A leucine lay on a strand in the middle of the binding site, its hydrophobic side chain set among the charged and polar groups of the surrounding helices and loops. The site belonged to phosphoheptose isomerase 1, a bacterial enzyme, and its partner was a helical minibinder of 63 residues. None of the binders described here was made or assayed; their structures and binding effects alike were computed.

Target sequence: MLDMIRSYLDGIGGLVMRIPPEGIRRVTNTILEAWRNGRRVMVFGNGGGSATAAHFVCDLAKGTSAPGRRRLKAISLAENVPLLTAWANDTDYTNTFGEQLRNLVEPGDVVIGLSGSGMSPNVVNALKLANEEGALTVLFSGFDGGEAARVASESIIVPSSDMQQIEDVHLILAHIVFRCVREQMSSED

Starting binder: MDEAKAAAFREVSLRQFQEYLETKDPKREYLAKIAYKNAKKYAEFYPDDEEIKELIKELEEKL

Structure prediction before any mutation:
Amino acid sequence: MLDMIRSYLDGIGGLVMRIPPEGIRRVTNTILEAWRNGRRVMVFGNGGGSATAAHFVCDLAKGTSAPGRRRLKAISLAENVPLLTAWANDTDYTNTFGEQLRNLVEPGDVVIGLSGSGMSPNVVNALKLANEEGALTVLFSGFDGGEAARVASESIIVPSSDMQQIEDVHLILAHIVFRCVREQMSSED
Amino acid sequence: MDEAKAAAFREVSLRQFQEYLETKDPKREYLAKIAYKNAKKYAEFYPDDEEIKELIKELEEKL
């Protein structure tokens, strides 16, 4: 047991050091530009990725607020269970995020997909739809980024096949991006 | 299409095209085709934008 615990801790420590800071800065600036132009930031993922999407949106929407400051329009697409089940039941689970984007997305919006494998069909489908609508697409993934990385405008690919560690790093990325966005907004007050 | 949406189409198209040219990554060909489609959509509303006309022409030659 102790060896497995130490191995996990060493693994996650190594992964965080391998993430290129330039990729994080690029995603941060993409979100800031959306904020400056009054555009939306929409976030989604499956399973643990849905929880991370909700957390990121909480930070982006509430955590960046200040008196007199323009609000960041952050939305999670993983939280309306009736809507998810309606699209999944009446069409296909692959449509569960893309169909929600059809009601919301506009040119210049930022659309952020979380997919550890980079192969989640409903994430890939939503990123493609967002691109067609003139949005800027962002992927947080793992493995080699999969199909999602080939279609996203920007990607941060966690170089691991350990799904739990990939998901850990996704939340770390969300927190770093949130803190950088908040700091930059404060300097523009 | 209103001016804010049209400006966003223009900005996204330029960004996607510039990234394709800078990287020369064949995996970015998909996004370059999206940039082309969006640039043409923008040009229908703003036919006098010379930068977008040059973008469309260059993309037609390279795609």

The binder's first helix ran from the target loop containing Glu106 and Pro107, across that leucine, Leu136, to the target's Thr30 and Glu154. Its second helix met the target around Asn131 and Glu132 and along Arg150 to Ser153. Each variant was made from, and compared with, the best design so far, called the reference, which at first was the starting binder. Mutations always refer to binder residues.

Asn38→Ser, in the second helix, was predicted to weaken binding greatly. The asparagine had only grazed the target's Asn131, Glu132 and Gly134, yet with serine the binder could not be placed reliably. Such light contacts did not explain so large a loss.

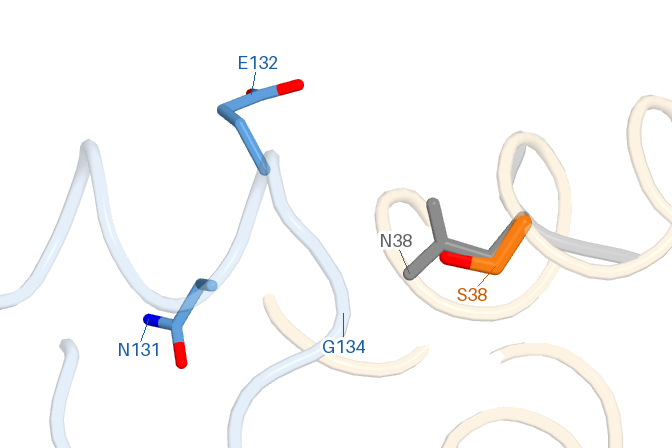
Asn38→Ser overlaid on the reference pose, with the old side chain gray, the new one orange, and the target's Asn131, Glu132 and Gly134 blue. Only one of the repeated predictions is pictured each time, with dashes for its possible hydrogen bonds; some don't hold up in repeat predictions, and the text doesn't count them.

The Lys27→Met variant was predicted to bind much worse. Lysine, in the second helix, had rested against the target's Arg150, and its replacement left the binding mode uncertain. Methionine has a similar reach but no amino group, which suggested that the polar, charged tip mattered.

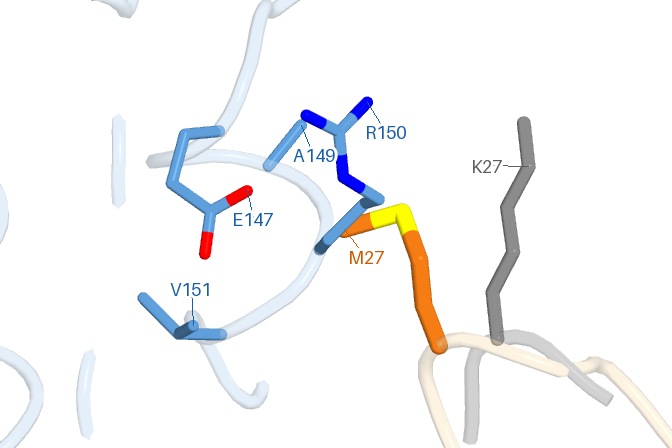
Lys27→Met overlaid on the reference pose, near the target's Ala149, Arg150 and Val151.

In the first helix, Lys5→Pro was predicted to weaken binding. Lysine had lain against the target's Glu106 and Pro107 and formed a salt bridge with the glutamate, whereas proline merely brushed the target's Arg39 and Pro107. Losing this hold on the loop probably accounted for the result, although proline can also disturb a helix.

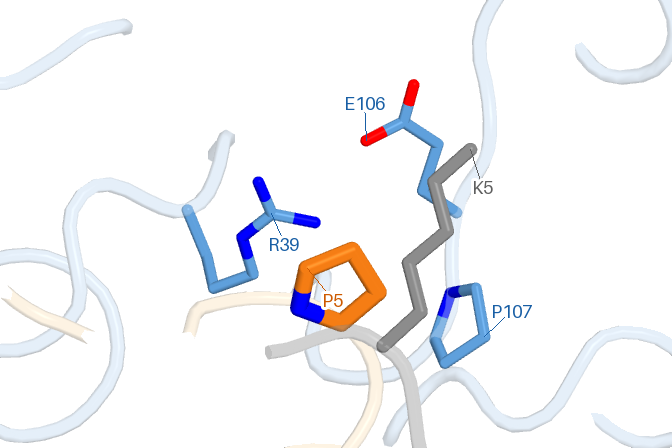
Lys5→Pro beside the target's Arg39, Glu106 and Pro107.

With Val12→Tyr, the design was predicted to bind worse. Valine, in the first helix, had sat against the target's Gly134 and Leu136, and tyrosine retained these neighbors while also reaching Ala135. The broader contact brought no benefit, perhaps because a large ring fitted poorly where the helix passed close to the target.

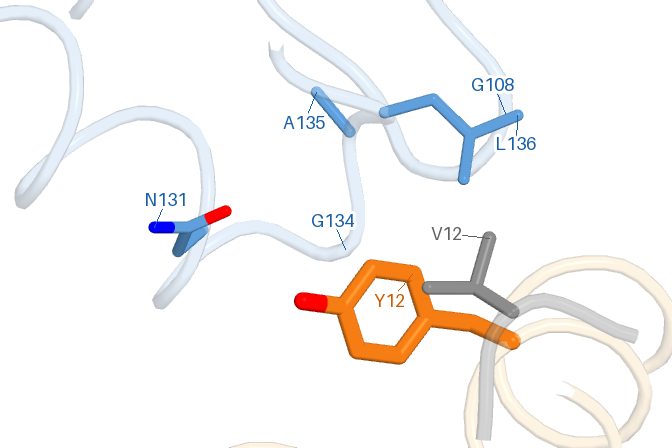
Val12→Tyr with the target's Gly134, Ala135 and Leu136.

Gln16→Glu, a turn farther along, was predicted to weaken binding. Glutamine had made only glancing contact with the target's Ser153, and the variant yielded no dependable model of the complex. Because the mutation preserved size while adding negative charge, repulsion from the adjacent target residue Glu154 was a possible cause.

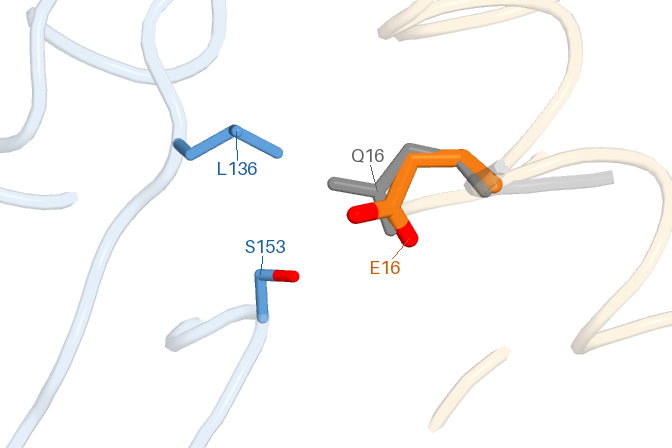
Gln16→Glu overlaid on the reference pose, near the target's Leu136 and Ser153.

Val12→Gly was predicted to weaken binding severely. It removed the side chain that had covered the target's Gly134 and Leu136, and no convincing placement of the binder remained. Glycine offers little hydrophobic surface and makes helices more flexible, so both packing and helix stability may have suffered.

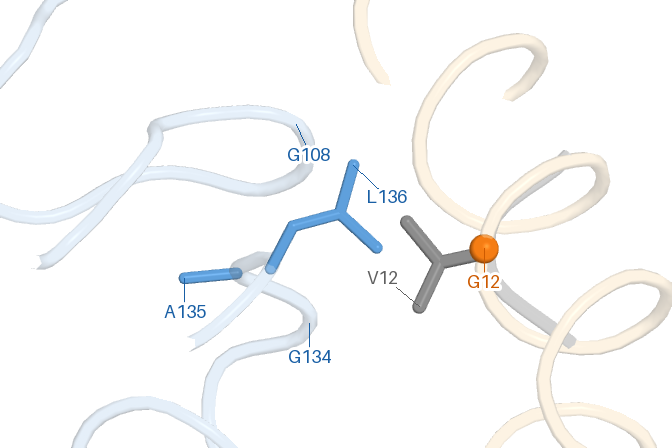
Val12→Gly overlaid on the reference pose, with the target's Gly134, Ala135 and Leu136.

The variant carrying Glu11→Arg was predicted to bind better. This first-helix glutamate had stood close to the like charge of the target's Glu33. Arginine instead formed a salt bridge with that residue and lay against the target's Asn37, while the binder's Leu31 gained contact with the target's Ser153. Turning repulsion into attraction was the likely source of the gain, and this variant became the reference.

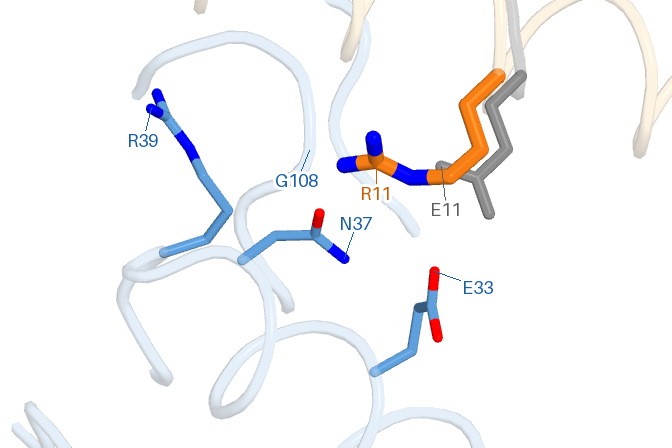
Glu11→Arg among the target's Glu33, Asn37 and Arg39.

On that background, Lys5→Ala was predicted to weaken binding. The lysine's contacts with the target's Glu106 and Pro107 disappeared, and the binder adopted a different pose, with alanine skimming the target's Lys128 and Val151. Since alanine suits helices well, the result suggested that the earlier proline variant had also suffered from loss of the lysine side chain.

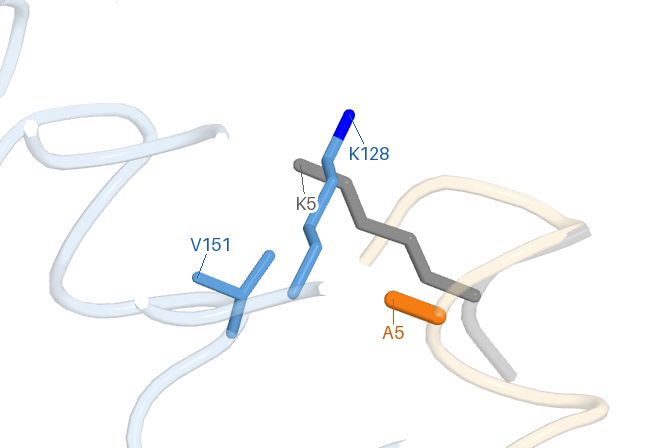
Lys5→Ala near the target's Lys128 and Val151, with the reference binder overlaid on the new pose.

Arg15→Asn gave a design that was predicted to bind far worse. From the first helix, arginine had hydrogen-bonded to the target's Thr30, lain across Leu136 and formed a salt bridge with Glu154, despite the nearby positive charge of the target's Arg26. Asparagine kept only a faint touch on Leu136 and was apparently too short to span these partners. Gains elsewhere, including a hydrogen bond from the binder's Lys41 to the backbone of the target's Glu132, did not compensate.

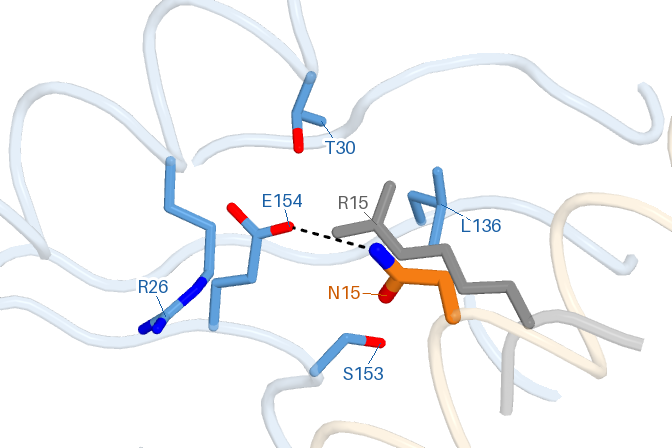
Arg15→Asn with the target's Arg26, Thr30, Leu136 and Glu154.

In the second helix, Ile34→Lys was predicted to weaken binding sharply. Isoleucine had nestled against the target's Asn131 and Glu132, and with lysine the binder's position became uncertain. Even polar residues present carbon atoms for packing, and a branched hydrophobic side chain probably covered them better than a flexible, charged one.

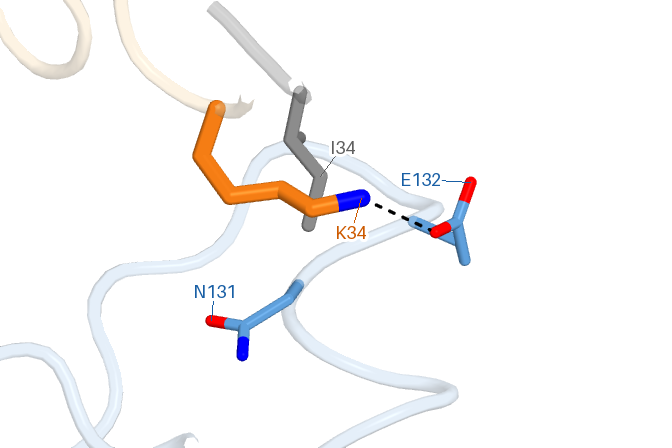
Ile34→Lys beside the target's Asn131 and Glu132.

The Lys37→Ile variant was predicted to bind much worse. This second-helix lysine had formed a salt bridge with the target's Glu132 in the starting design, although it only grazed that residue in the current reference. Isoleucine lay on the target's Leu136 in an altered pose. A new hydrophobic patch may have encouraged the rearrangement, but the slight original contact left the size of the loss unexplained.

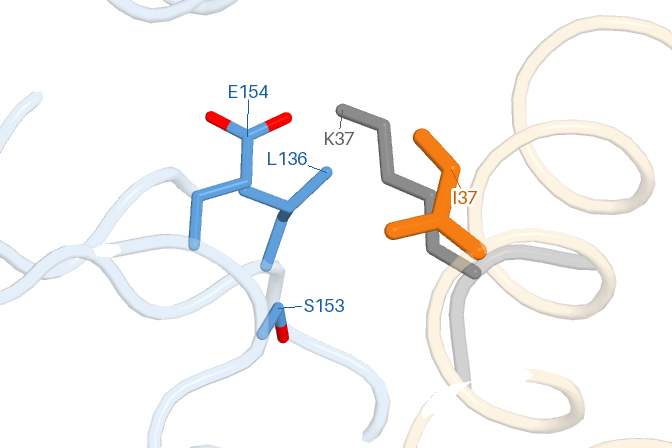
Lys37→Ile near the target's Leu136, Ser153 and Glu154, with the reference binder overlaid on the new pose.

Phe9→Tyr, in the first helix, was predicted to strengthen binding. Phenylalanine had contacted the target's Pro107 and Gly134, and tyrosine stayed on the proline alone. Nearby, the binder's Arg11 gained packing against the target's Glu33 and a hydrogen bond to Asn37. Aromatic rings pair well with proline, and the added hydroxyl may have helped indirectly by adjusting how the helix sat. Tyr9 joined Arg11 in the reference.

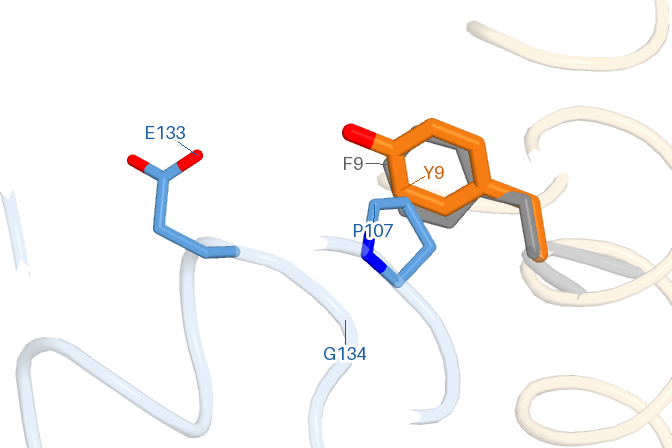
Phe9→Tyr with the target's Pro107, Glu133 and Gly134.

With Arg11→Trp, the design was predicted to bind worse. Tryptophan lay against the target's Glu33 and Leu136 but gave up arginine's salt bridge to Glu33 and hydrogen bond to Asn37. Elsewhere, the binder's Ala4 backbone gained a hydrogen bond to the target's Arg39, while the binder's Lys27 lost its bond to the backbone of the target's Ala152. Aromatic bulk seemed a poor substitute for matched polar groups.

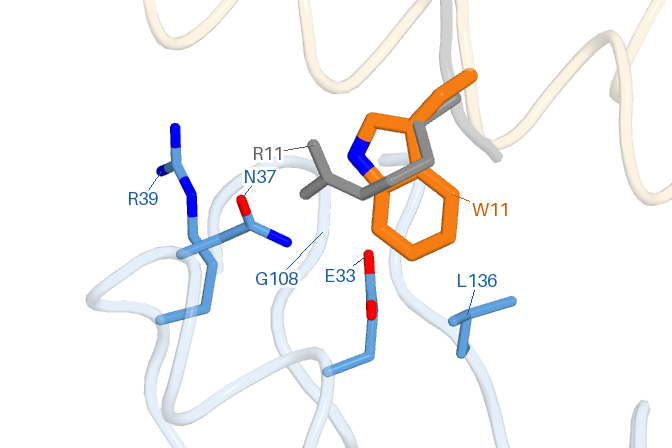
Arg11→Trp among the target's Glu33, Asn37, Arg39 and Leu136.

Lys27→Tyr was predicted to weaken binding greatly. The ring still met the target's Arg150, but the hydrogen bond to the Ala152 backbone was gone. Other contacts lapsed too, including those of the binder's Lys5 with the target's Glu106 and the binder's Ile34 with the target's Glu132. Together with the methionine result, this suggested that packing alone could not replace lysine's amino group.

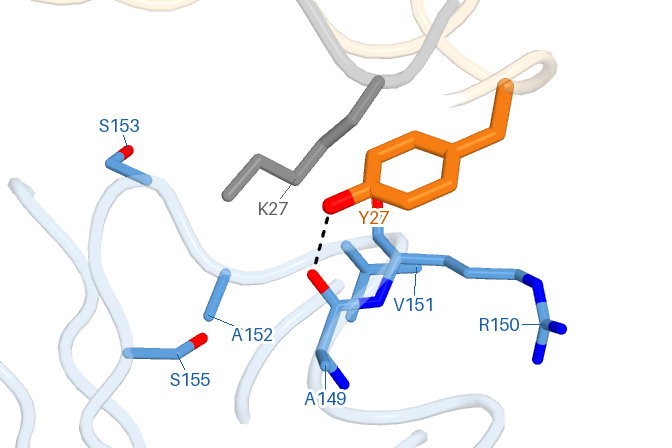
Lys27→Tyr beside the target's Arg150, Val151, Ala152 and Ser153.

The charge reversal Arg15→Glu was predicted to weaken binding. In this reference, arginine had formed salt bridges with the target's Glu33 and Glu154 while contacting Thr30 and Leu136. Glutamate lost these interactions and faced the like charge of Glu154. Neutral asparagine had cost even more on an earlier background, so the absence of arginine was a likelier common cause than repulsion.

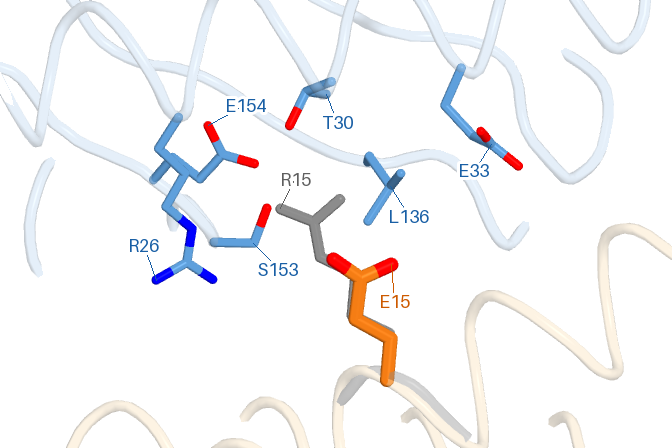
Arg15→Glu with the target's Thr30, Glu33, Leu136 and Glu154.

Arg28→Gln was predicted to leave binding essentially unchanged. This second-helix arginine had donated a hydrogen bond to the backbone of the target's Ser153 while sitting near the target's positively charged Arg26. Glutamine made no persistent contact, so the lost bond and the relieved repulsion may have roughly cancelled. The reference kept arginine.

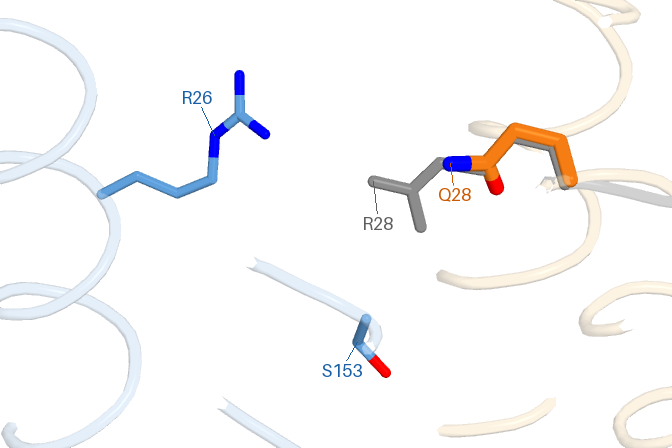
Arg28→Gln near the target's Arg26 and Ser153.

The Asn38→His variant was predicted to bind better. Where asparagine had only skimmed the surface, histidine formed a hydrogen bond to the backbone of the target's Glu132. Its greater reach probably brought a donor within range, an interpretation consistent with the poor showing of the shorter serine. His38 was carried forward in the reference.

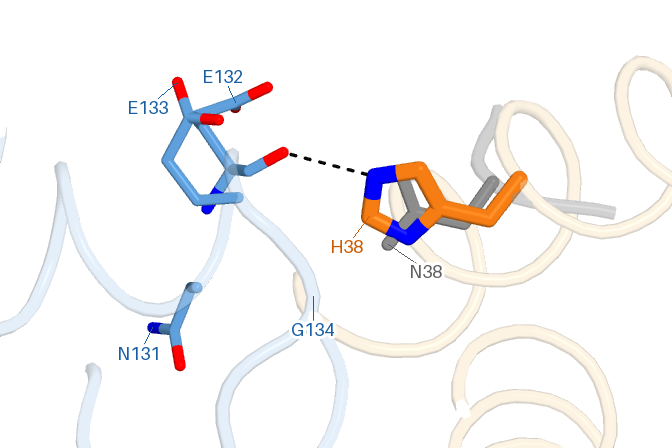
Asn38→His with the target's Asn131, Glu132, Glu133 and Gly134.

Val12→Ile was predicted to weaken binding. Isoleucine rested on the target's Leu136 just as valine had, but the binder's Arg11 lost its hydrogen bond to the target's Asn37. The extra carbon may have nudged the helix outward. Taken with tyrosine and glycine, the result pointed to a narrow size preference at this position.

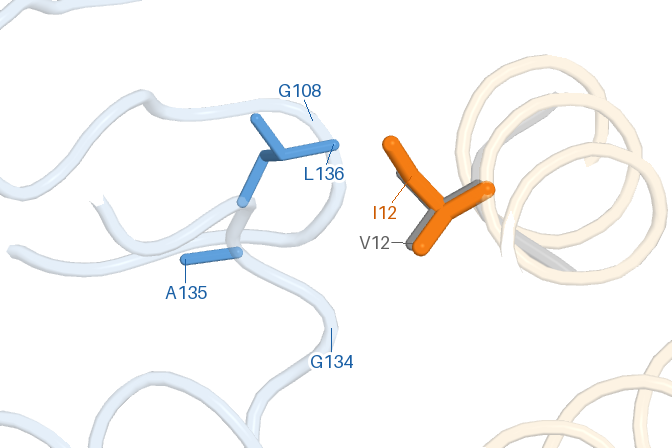
Val12→Ile beside the target's Gly134, Ala135 and Leu136.

The best design overall was Phe9→Tyr/Glu11→Arg/Asn38→His. It was predicted to bind far better than the starting binder, and its interface was modelled with confidence.

Final binder: MDEAKAAAYRRVSLRQFQEYLETKDPKREYLAKIAYKHAKKYAEFYPDDEEIKELIKELEEKL

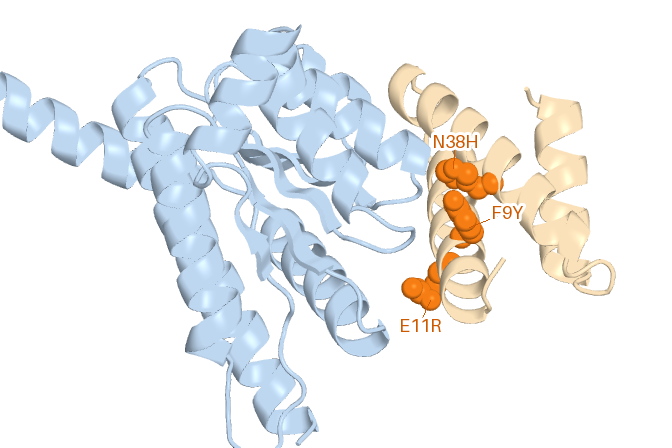
The whole final complex, with the target pale blue, the binder pale orange, and the side chains of Phe9→Tyr/Glu11→Arg/Asn38→His as orange spheres.

Along the binder's first helix, the predictions favored a small hydrophobic contact surrounded by long polar side chains. Valine at position 12 suited the target's Leu136 better than the larger or smaller residues tried. Arginine was preferred at position 15, reaching the target's Thr30 and Glu154, and at position 11, against the target's Glu33 and Asn37, although the Arg11 salt bridge did not persist in the final model. The target loop around Pro107 was best served by lysine at binder position 5 and tyrosine at position 9.

Along the second helix, the predictions favored lysine at position 27 for the target's Arg150 and Ala152 backbone. Facing the target's Asn131 and Glu132, they favored hydrophobic isoleucine at position 34, lysine at 37 and a hydrogen-bond donor with histidine's reach at 38, while position 28 tolerated glutamine. The changes to avoid, by these predictions, were acidic residues at binder positions 11, 15 and 16, shortened side chains at 5, 15 and 38, a charged residue at 34, and hydrophobic or aromatic replacements for the basic residues at 11, 27 and 37.